# An antibody Fv at the surface of TonB

The starting design was an antibody Fv that sat across strands, loops and the edge of a helix in the bacterial energy transducer TonB. All structures and binding outcomes described here were computed, and none came from an assay.

Target sequence: MLLGHLEQHRRYPRGAERLRQQGVAYVRFAVDRQGNARNIRIGQSSGHPLLDAETLETVRRGSPVPAPPPEIGGDPVEVMVPVAFFIRRR

Starting design: VH: QVQLQQSGAELVRPGTSVKVSCKASGYTFTDYPIEWIKQRPGQGLEWIGVIYPYNGKTNYNEKFRVKATLTADKSSSTAYMQLSSLTSDDSAVYFCARQLFEYWGQGTLVTVSA VL: DIVMTQAAPSVPVTPGESVSISCRSSKSLELGDGKPLLFWFLQRPGQSPQVLIYRASDRFSGVPDRFSGSGSGTAFTLRISRVEAEDVGVYYCMQMFMPEPTFGSGTRLEIK

Backbone model:
């Protein structure tokens, strides 16, 4: 749910694509019961500042995200999720 | 062409330290993290940790946090792994790899022998 | 931590036939597009591992099309058709869903 939601909002930065930069950034943020994403920061860098910057923006653009299920306690709920950047081959 | 060239085999005594190098060429060294992987003879692969050469930050597998120290020298495009307080359990082949594991060094055999 | 399980330590095969190698993860590796962060590697005797498959089903450049990956969620398969002698080695799966990559224990492909 959350990963699919974020994937829909991910954009490949033009500069990173031109330089053929690839990687996986891991983003941390807190999700409230309404799905608002707060305290968005990089938990583990992709190794590329442009991909890391887009990762942060993907979460911002995608807020509100799917709300945490009732089984998951806490308000807000702290998460860390991967955002992947791979260049497709045609 | 991307290449990771590792330093040669090491034969060392227990209780000492060893430093393995991994020299990168064919790409911009500071653009990609370097991963380190252990493989004991006849056994599988264990991830040791990663170093980000652009800022020197590291992340370790907790099993190796005390054993291994990862560093990078931007001026020589070389990543290093130091293993301390060596025991026979540290005898293994050690690989460096670039993020996404597309490119691997040739491996460095470390043998710890009394 | 995500545990990667390769239940078979070895798989025998007759040259020219097909074989499948299984890998399971203790947690879903799904990204939203159905491309799990699951890699397959081959390590031939005396060599470094080489990547064959990334994101469960995408072949790395130069990998023959007789290697194919499939699976989703927690269950993944590498299929090798028309097995050749040079395919002998140990096959590892690996996940990058979490920041700490973890490898399966490996499956040795052996020619009967």
């Amino acid at each position: 749910m959350l990963l699919g939601h974020l994937e829909q909002h991910r954009r490949y930065p033009r500069g990173a694509e031109r330089l053929r930069q690839q990687g996986v950034a891991y983003v941390r943020f807190a999700v409230d019961r309404q799905g608002n994403a707060r305290n968005i920061r990089i938990g583990q860098s992709s190794g590329h500042p442009l991909l890391d910057a887009e990762t942060l923006e993907t979460v911002r653009r995608g807020s509100p995200v799917p709300a945490p299920p009732p089984e998951i306690g806490g308000d807000p709920v702290e998460v860390m999720v991967p955002v992947a950047f791979f260049i497709r081959r045609r | 062409q991307v290449q990771l060239q590792q330093s040669g085999a090491e034969l060392v005594r227990p209780g000492t330290s060893v430093k393995v190098s991994c020299k990168a060429s064919g790409y911009t060294f500071t653009d990609y993290p370097i991963e380190w992987i252990k493989q004991r003879p006849g056994q599988g692969l264990e991830w040791i940790g990663v170093i980000y050469p652009y800022n020197g930050k590291t992340n370790y597998n907790e099993k190796f946090r005390v054993k291994a120290t990862l560093t990078a020298d931007k001026s020589s495009s070389t990543a290093y792994m130091q293993l301390s307080s060596l025991t026979s359990d540290d005898s293994a082949v050690y690989f460096c790899a670039r993020q996404l594991f597309e490119y691997w060094g040739q491996g460095t055999l470390v043998t710890v022998s009394a | 931590d995500i545990v990667m399980t390769q239940a078979a330590p070895s798989v025998p095969v007759t040259p020219g036939e097909s074989v499948s190698i299984s890998c399971r993860s203790s947690k879903s590796l799904e990204l939203g597009d159905g491309k799990p962060l699951l890699f397959w590697f081959l390590q031939r005797p005396g060599q470094s591992p080489q990547v064959l498959i990334y994101r469960a089903s995408d072949r790395f450049s130069g990998v023959p099309d007789r290697f194919s990956g499939s699976g989703s969620g927690t269950a993944f398969t590498l299929r090798i058709s028309r097995v050749e002698a040079e395919d002998v080695g140990v096959y590892y799966c690996m996940q990058m869903f979490m920041p700490e990559p973890t490898f399966g224990s490996g499956t040795r492909l052996e020619i009967k």

Residues are numbered sequentially along each chain, without an antibody numbering scheme. The heavy chain gathered around TonB residues Gln44 to His48, with heavy-chain Leu100 reaching toward TonB Gln22, Gly23 and Phe86. The light chain covered a largely nonpolar TonB surface formed by Val24, Tyr26, Met80, Pro82 and Phe86, and its first binding loop, CDR-L1, lay beside TonB Glu7 in the helix.

## The Gln44 region, the nonpolar face and the helix

The first design combined heavy-chain Tyr52Asp with light-chain Gly32Arg, and its predicted interface was far worse than that of the start, which remained the current lead. The tyrosine had lain against TonB Gln44, Ser45 and Gly47, hydrogen bonding to Gln44 and the Ser45 backbone, while the glycine had only grazed TonB Gly4. The variant could not be placed reliably. Losing the ring was a plausible cause, but the bulky arginine may also have interfered.

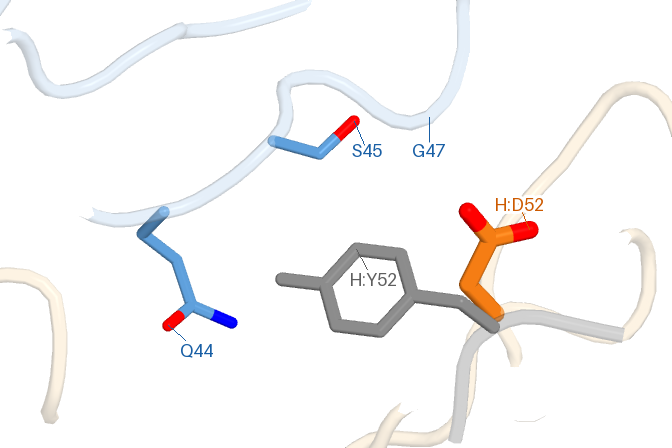
Heavy-chain Tyr52Asp is overlaid on the earlier pose near TonB Gln44, Ser45 and Gly47, with the old side chain gray, the new one orange and target residues blue. These views use one predicted model apiece and draw its polar contacts as dashes; some don't hold up in repeat predictions, and the text doesn't count them.

Light-chain Leu37Gly, according to the prediction, made the binder worse at holding TonB and was dropped. The leucine had nestled against TonB Val24, Pro82 and Phe86. No dependable model of the new complex emerged, but glycine has no side chain to bury, so it probably left this nonpolar patch uncovered.

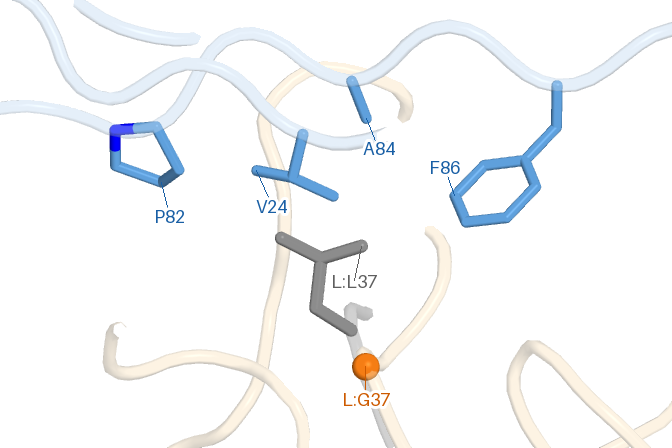
Light-chain Leu37Gly is shown with TonB Val24, Pro82, Ala84 and Phe86.

With light-chain Asp33Ser and Gly34Asp, predicted recognition of TonB improved, and this design became the current lead. The old aspartate had held a negative charge near TonB Glu7, whereas the neutral serine hydrogen bonded to that residue. The glycine had made no lasting contact, but its replacement formed a salt bridge with TonB Arg10 and met Glu7 through packing and a backbone hydrogen bond. Farther away, light-chain Pro99 gained a backbone hydrogen bond to TonB Gln44.

In effect, the acid moved one place along the loop. It was still near TonB Glu7, but now had a positive partner that may have offset the repulsion. Neither edit was tested alone.

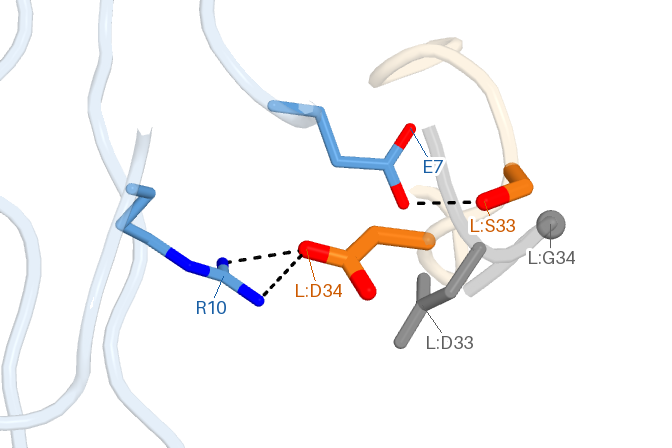
Light-chain Asp33Ser and Gly34Asp appear beside TonB Glu7 and Arg10, with the old binder overlaid on the new pose.

## The CDR3 loops and their surroundings

A binder with heavy-chain Leu100Phe and light-chain Pro99Glu was expected to bind far less avidly than the current lead and was set aside. The leucine had fitted against TonB Gln22, Gly23 and Phe86, and the proline against TonB Tyr26, Gln44 and Met80. The new binding geometry was uncertain. Phenylalanine may have been too large, and glutamate would have brought a charge to a mostly nonpolar contact.

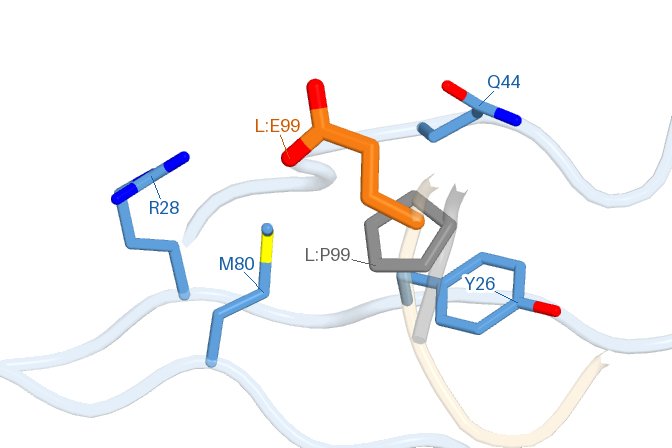
Light-chain Pro99Glu is overlaid on the earlier pose among TonB Tyr26, Arg28, Gln44 and Met80.

Pairing heavy-chain Gln99His with light-chain Pro99Glu brought a large predicted loss in complex formation, and neither edit was kept. In the current lead, the glutamine hydrogen bonded to TonB His48 and the Ser46 backbone. The variant gave no trustworthy arrangement. Suspicion fell on the proline replacement shared with the previous design, although the histidine could also have contributed.

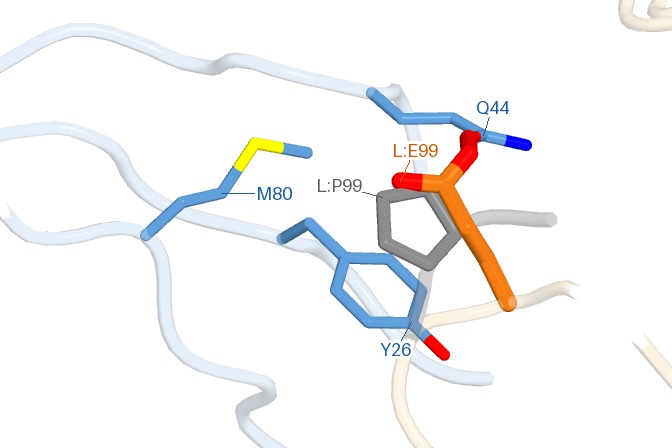
Light-chain Pro99Glu is shown with TonB Tyr26, Gln44 and Met80.

For heavy-chain Tyr54Ser with light-chain Ser33Ala, the computed interface was worse, so the current lead stood. The tyrosine had touched TonB in the starting design, but had no persistent contact in the current lead, and neither did its replacement. On the light chain, alanine lost the serine's hydrogen bonds and only brushed TonB Glu7. This suggested a role for the hydroxyl group, without isolating it.

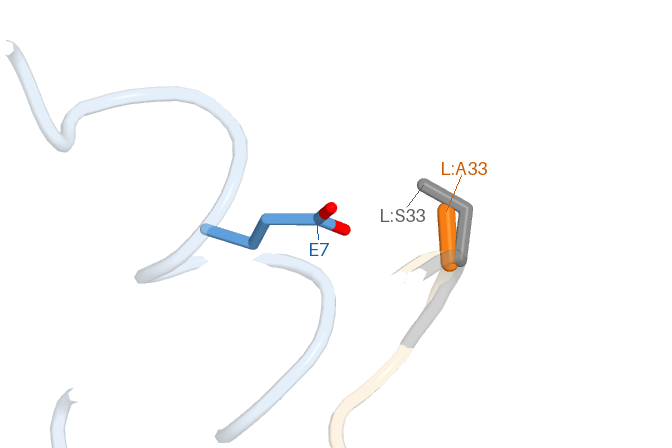
Light-chain Ser33Ala is shown beside TonB Glu7.

Light-chain Phe97Trp and Pro99Ile were predicted to make the binder far worse at holding TonB and were discarded. The phenylalanine had rested on TonB Leu3 and Pro82, and the proline on TonB Tyr26, Gln44 and Met80. Both replacements preserved nonpolar character, yet no clear binding mode resulted. Size and loop shape probably mattered here as well as hydrophobicity.

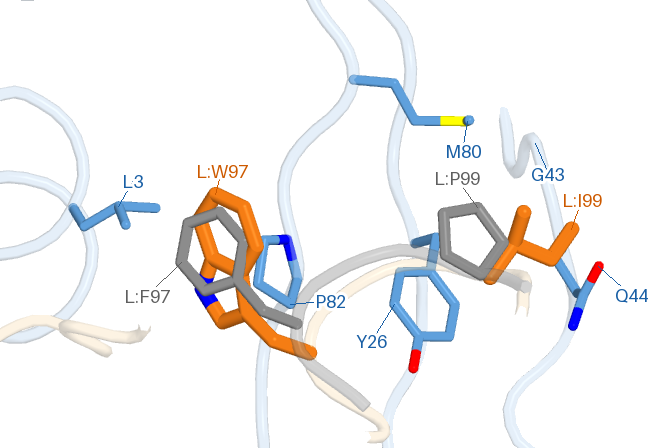
Light-chain Phe97Trp and Pro99Ile are overlaid on the earlier pose near TonB Leu3, Tyr26, Gln44, Met80 and Pro82.

In the design with heavy-chain Gln99Ser and light-chain Met96Tyr, modelled recognition was far poorer, leaving the current lead unchanged. The methionine had made a backbone hydrogen bond to TonB Tyr26. Without a reliable structure for the variant, two explanations stayed open: serine may have been too short to reach TonB Ser46 and His48, or the tyrosine ring may have displaced the light-chain loop.

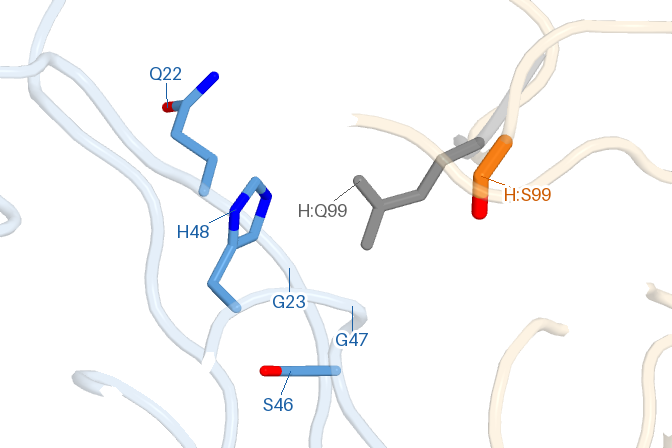
Heavy-chain Gln99Ser is overlaid on the earlier pose near TonB Gln22, Ser46 and His48.

## The light chain at Phe86 and Tyr26

The binder with light-chain Tyr54Phe and Arg55Met was expected to bind less avidly than the current lead and was not retained. Both positions still lay against TonB Phe86, but phenylalanine lost the framework tyrosine's hydrogen bond and packing with TonB Arg89. Light-chain Lys35 also came near the like charge of TonB Arg88. Either change could have accounted for the decline.

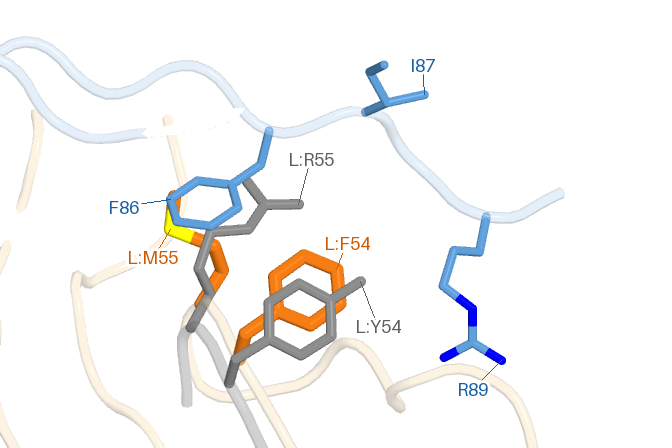
Light-chain Tyr54Phe and Arg55Met are shown with TonB Phe86, Ile87 and Arg89.

Light-chain Pro99Tyr alone caused a large predicted loss in complex formation and was rejected. The proline's fit against TonB Tyr26, Gln44 and Met80 gave way to a complex with no well-defined arrangement. Because this was a single edit, it tied the effect to one position. Proline is compact and restricts the backbone, and the need for either property would also fit the earlier glutamate and isoleucine designs.

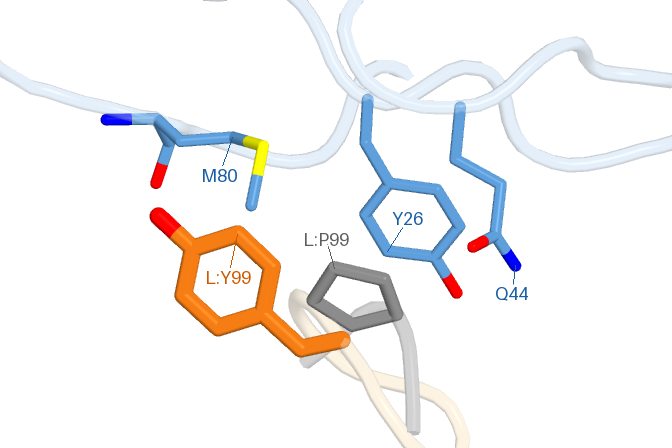
Light-chain Pro99Tyr is overlaid on the earlier pose beside TonB Tyr26, Gln44 and Met80.

With light-chain Ser33Val and Pro99Tyr together, the predicted interface was far worse than that of the current lead, and both were dropped. Valine lacks the hydroxyl that serine offered TonB Glu7, but the variant's contacts could not be established. The tyrosine edit had already produced a large loss alone, so little could be learned about valine.

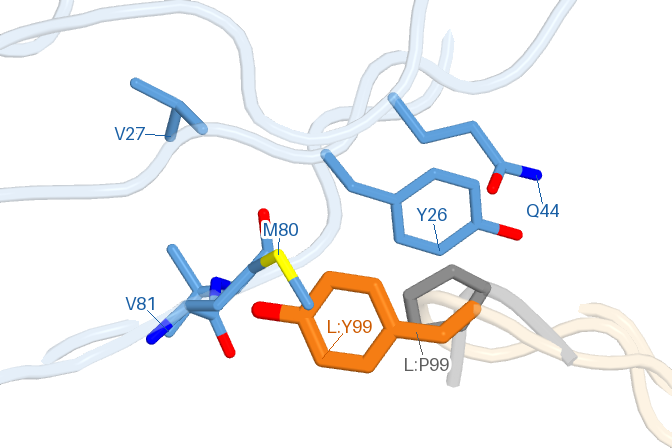
Light-chain Pro99Tyr is overlaid on the earlier pose with TonB Tyr26, Val27, Gln44, Met80 and Val81.

Light-chain Phe39Ile, by the prediction, left the binder worse at holding TonB and was not carried forward. The phenylalanine had made only glancing contact with TonB Phe86, and isoleucine made none that persisted. So small a contact hardly explained the result; the ring may also have supported neighboring binder side chains.

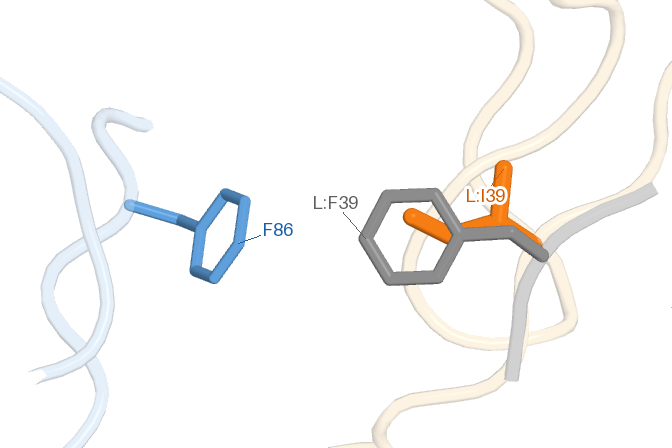
Light-chain Phe39Ile is shown near TonB Phe86.

## The Ser45 to His48 loop and the adjoining strands

With heavy-chain Asp31Ser and Gln99Asn, computed recognition of TonB improved, and the design became the current lead. The new serine only skimmed TonB Gly47 and His48, as the aspartate had in the preceding lead. Asparagine, one carbon shorter than glutamine, gave up the hydrogen bonds to TonB Ser46 and His48 and lightly touched those residues and Gln22. The contacts did not explain the gain, and neither edit could claim it alone.

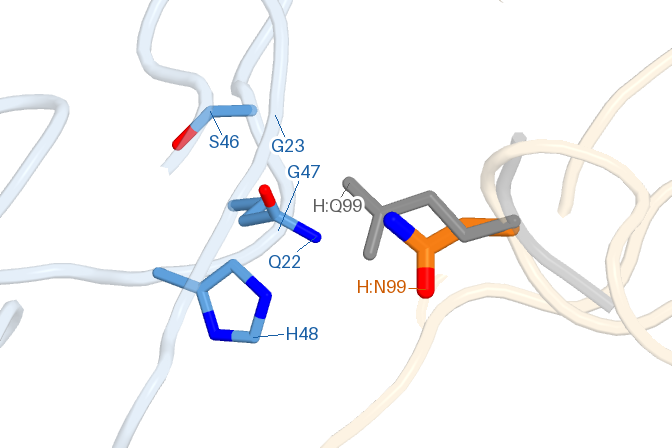
Heavy-chain Gln99Asn is shown among TonB Gln22, Gly23, Ser46, Gly47 and His48.

The binder with heavy-chain Pro33Lys was expected to bind more avidly and took over as the current lead. Proline had leaned on TonB Gly47, whereas lysine lay against Ser46. No salt bridge appeared, so the benefit may have come from the way lysine's slender, flexible chain fitted along the target loop.

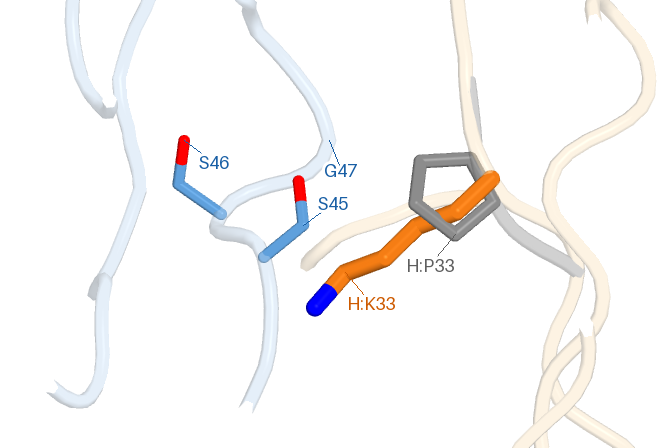
Heavy-chain Pro33Lys is shown beside TonB Ser45, Ser46 and Gly47.

Heavy-chain Leu100Pro with light-chain Pro99Tyr meant a large computed loss in complex formation, and the current lead stayed. No convincing placement was found. The tyrosine could have explained this alone, although the new proline may also have bent CDR-H3 and sacrificed the leucine's contacts with TonB Gln22, Gly23 and Phe86.

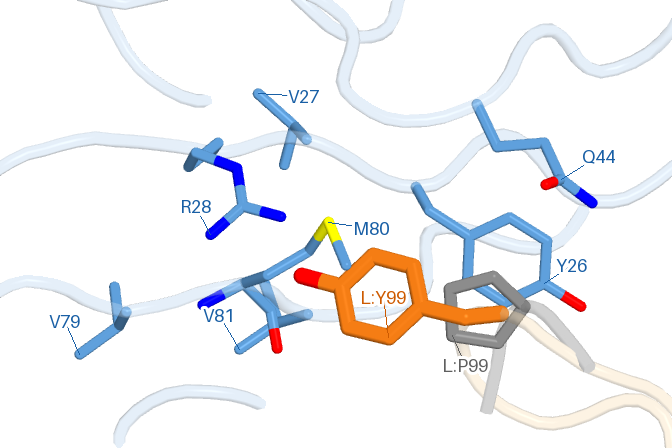
Light-chain Pro99Tyr is overlaid on the earlier pose near TonB Tyr26 to Arg28, Gln44 and Val79 to Val81.

For light-chain Asp34Ser with Leu37Phe, the modelled interface was far worse than that of the current lead, and the pair was discarded. Serine lost the salt bridge to TonB Arg10 and the backbone hydrogen bond to Glu7. Phenylalanine still met TonB Val24 and Pro82, but exchanged Phe86 for Ala84. Elsewhere, light-chain Leu31 gained contact with TonB Leu3, and heavy-chain Asn59 lost its packing against TonB Gln44. The missing charge pair, a shift forced by the larger ring, or both may have been responsible.

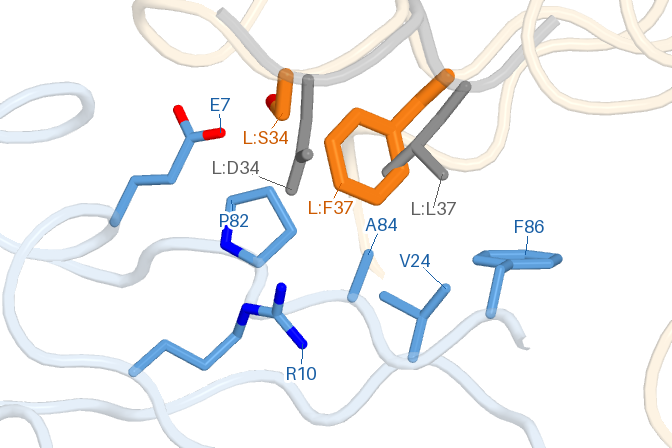
Light-chain Asp34Ser and Leu37Phe are shown with TonB Glu7, Arg10, Val24, Pro82, Ala84 and Phe86.

Heavy-chain Tyr32Val and light-chain Leu37Met were predicted to weaken the binder's hold on TonB and were not kept. Valine scarcely reached TonB His48, against which the tyrosine had rested. Methionine retained TonB Val24 and Phe86 but lost Pro82. Packing thinned at both sites, so either could have mattered.

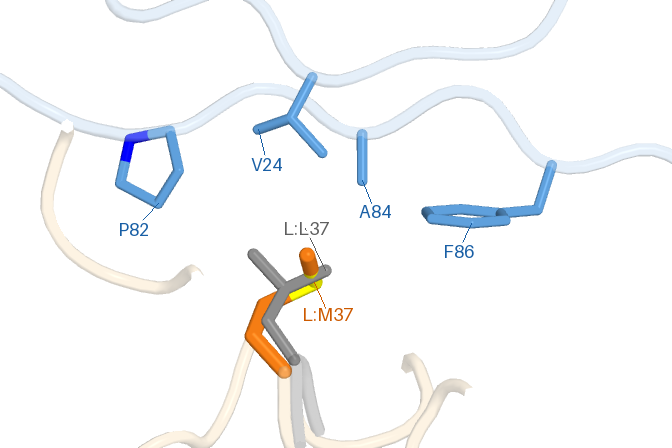
Light-chain Leu37Met is shown with TonB Val24, Pro82, Ala84 and Phe86.

In the heavy-chain Lys33Tyr design, predicted recognition was far poorer than in the current lead, so lysine stayed. Lysine had packed against TonB Ser46, while tyrosine spread over Ser45 to Gly47 and hydrogen bonded to the Ser45 backbone. Meanwhile, heavy-chain Tyr52 switched its own hydrogen bond from the backbone of TonB Ser45 to that of Gly47. The new ring may have competed with its neighbor, a reminder that added contacts can come at the cost of existing ones.

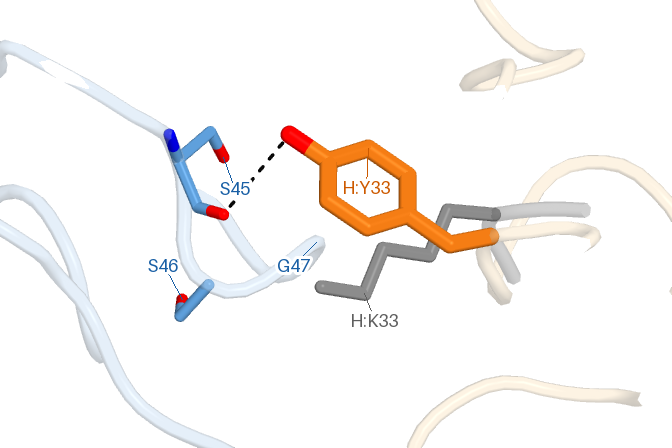
Heavy-chain Lys33Tyr is shown beside TonB Ser45, Ser46 and Gly47.

## The whole interface

The best design carried heavy-chain Asp31Ser, Pro33Lys and Gln99Asn with light-chain Asp33Ser and Gly34Asp. It was predicted to bind far better than the start, and its interface was modelled with confidence.

Final design: VH: QVQLQQSGAELVRPGTSVKVSCKASGYTFTSYKIEWIKQRPGQGLEWIGVIYPYNGKTNYNEKFRVKATLTADKSSSTAYMQLSSLTSDDSAVYFCARNLFEYWGQGTLVTVSA VL: DIVMTQAAPSVPVTPGESVSISCRSSKSLELGSDKPLLFWFLQRPGQSPQVLIYRASDRFSGVPDRFSGSGSGTAFTLRISRVEAEDVGVYYCMQMFMPEPTFGSGTRLEIK

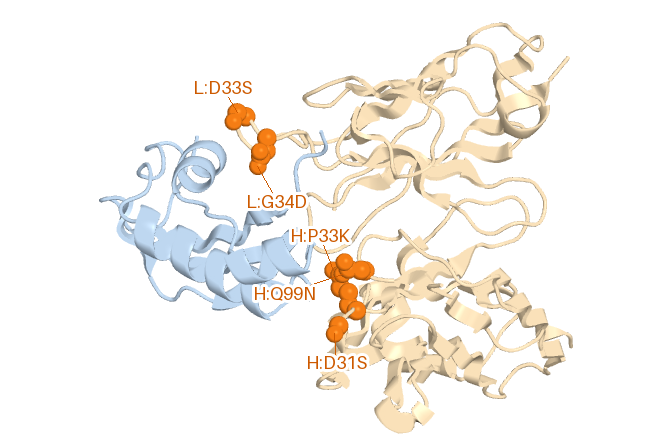
The final complex is shown with TonB pale blue, the binder pale orange and side chains that differ from the start as orange spheres.

On TonB's nonpolar face, the predictions favored keeping the existing shapes: light-chain Pro99 against TonB Tyr26, Gln44 and Met80, and light-chain Leu37 against TonB Val24, Pro82 and Phe86. They also preferred an aromatic ring to isoleucine at light-chain position 39. Light-chain Phe97 and Arg55 and heavy-chain Leu100 added packing, and light-chain Met96 a backbone hydrogen bond, though these were edited only in pairs.

At the helix, the favored combination was a small hydrogen bonding residue, light-chain Ser33, facing TonB Glu7, and an acid, light-chain Asp34, within reach of TonB Arg10. Along TonB Gln44 to His48, it was flexible heavy-chain Lys33 among aromatic heavy-chain Tyr32 and Tyr52, with heavy-chain Asn59 bonding to Gln44 and small, neutral polar side chains at heavy-chain positions 31 and 99.

The predictions argued against replacing light-chain Pro99 with larger residues, stripping the side chain from light-chain Leu37, or putting tyrosine at heavy-chain position 33. Less directly, they discouraged bulkier or longer residues at light-chain position 37 and giving up the polar contacts with TonB Glu7 and Arg10.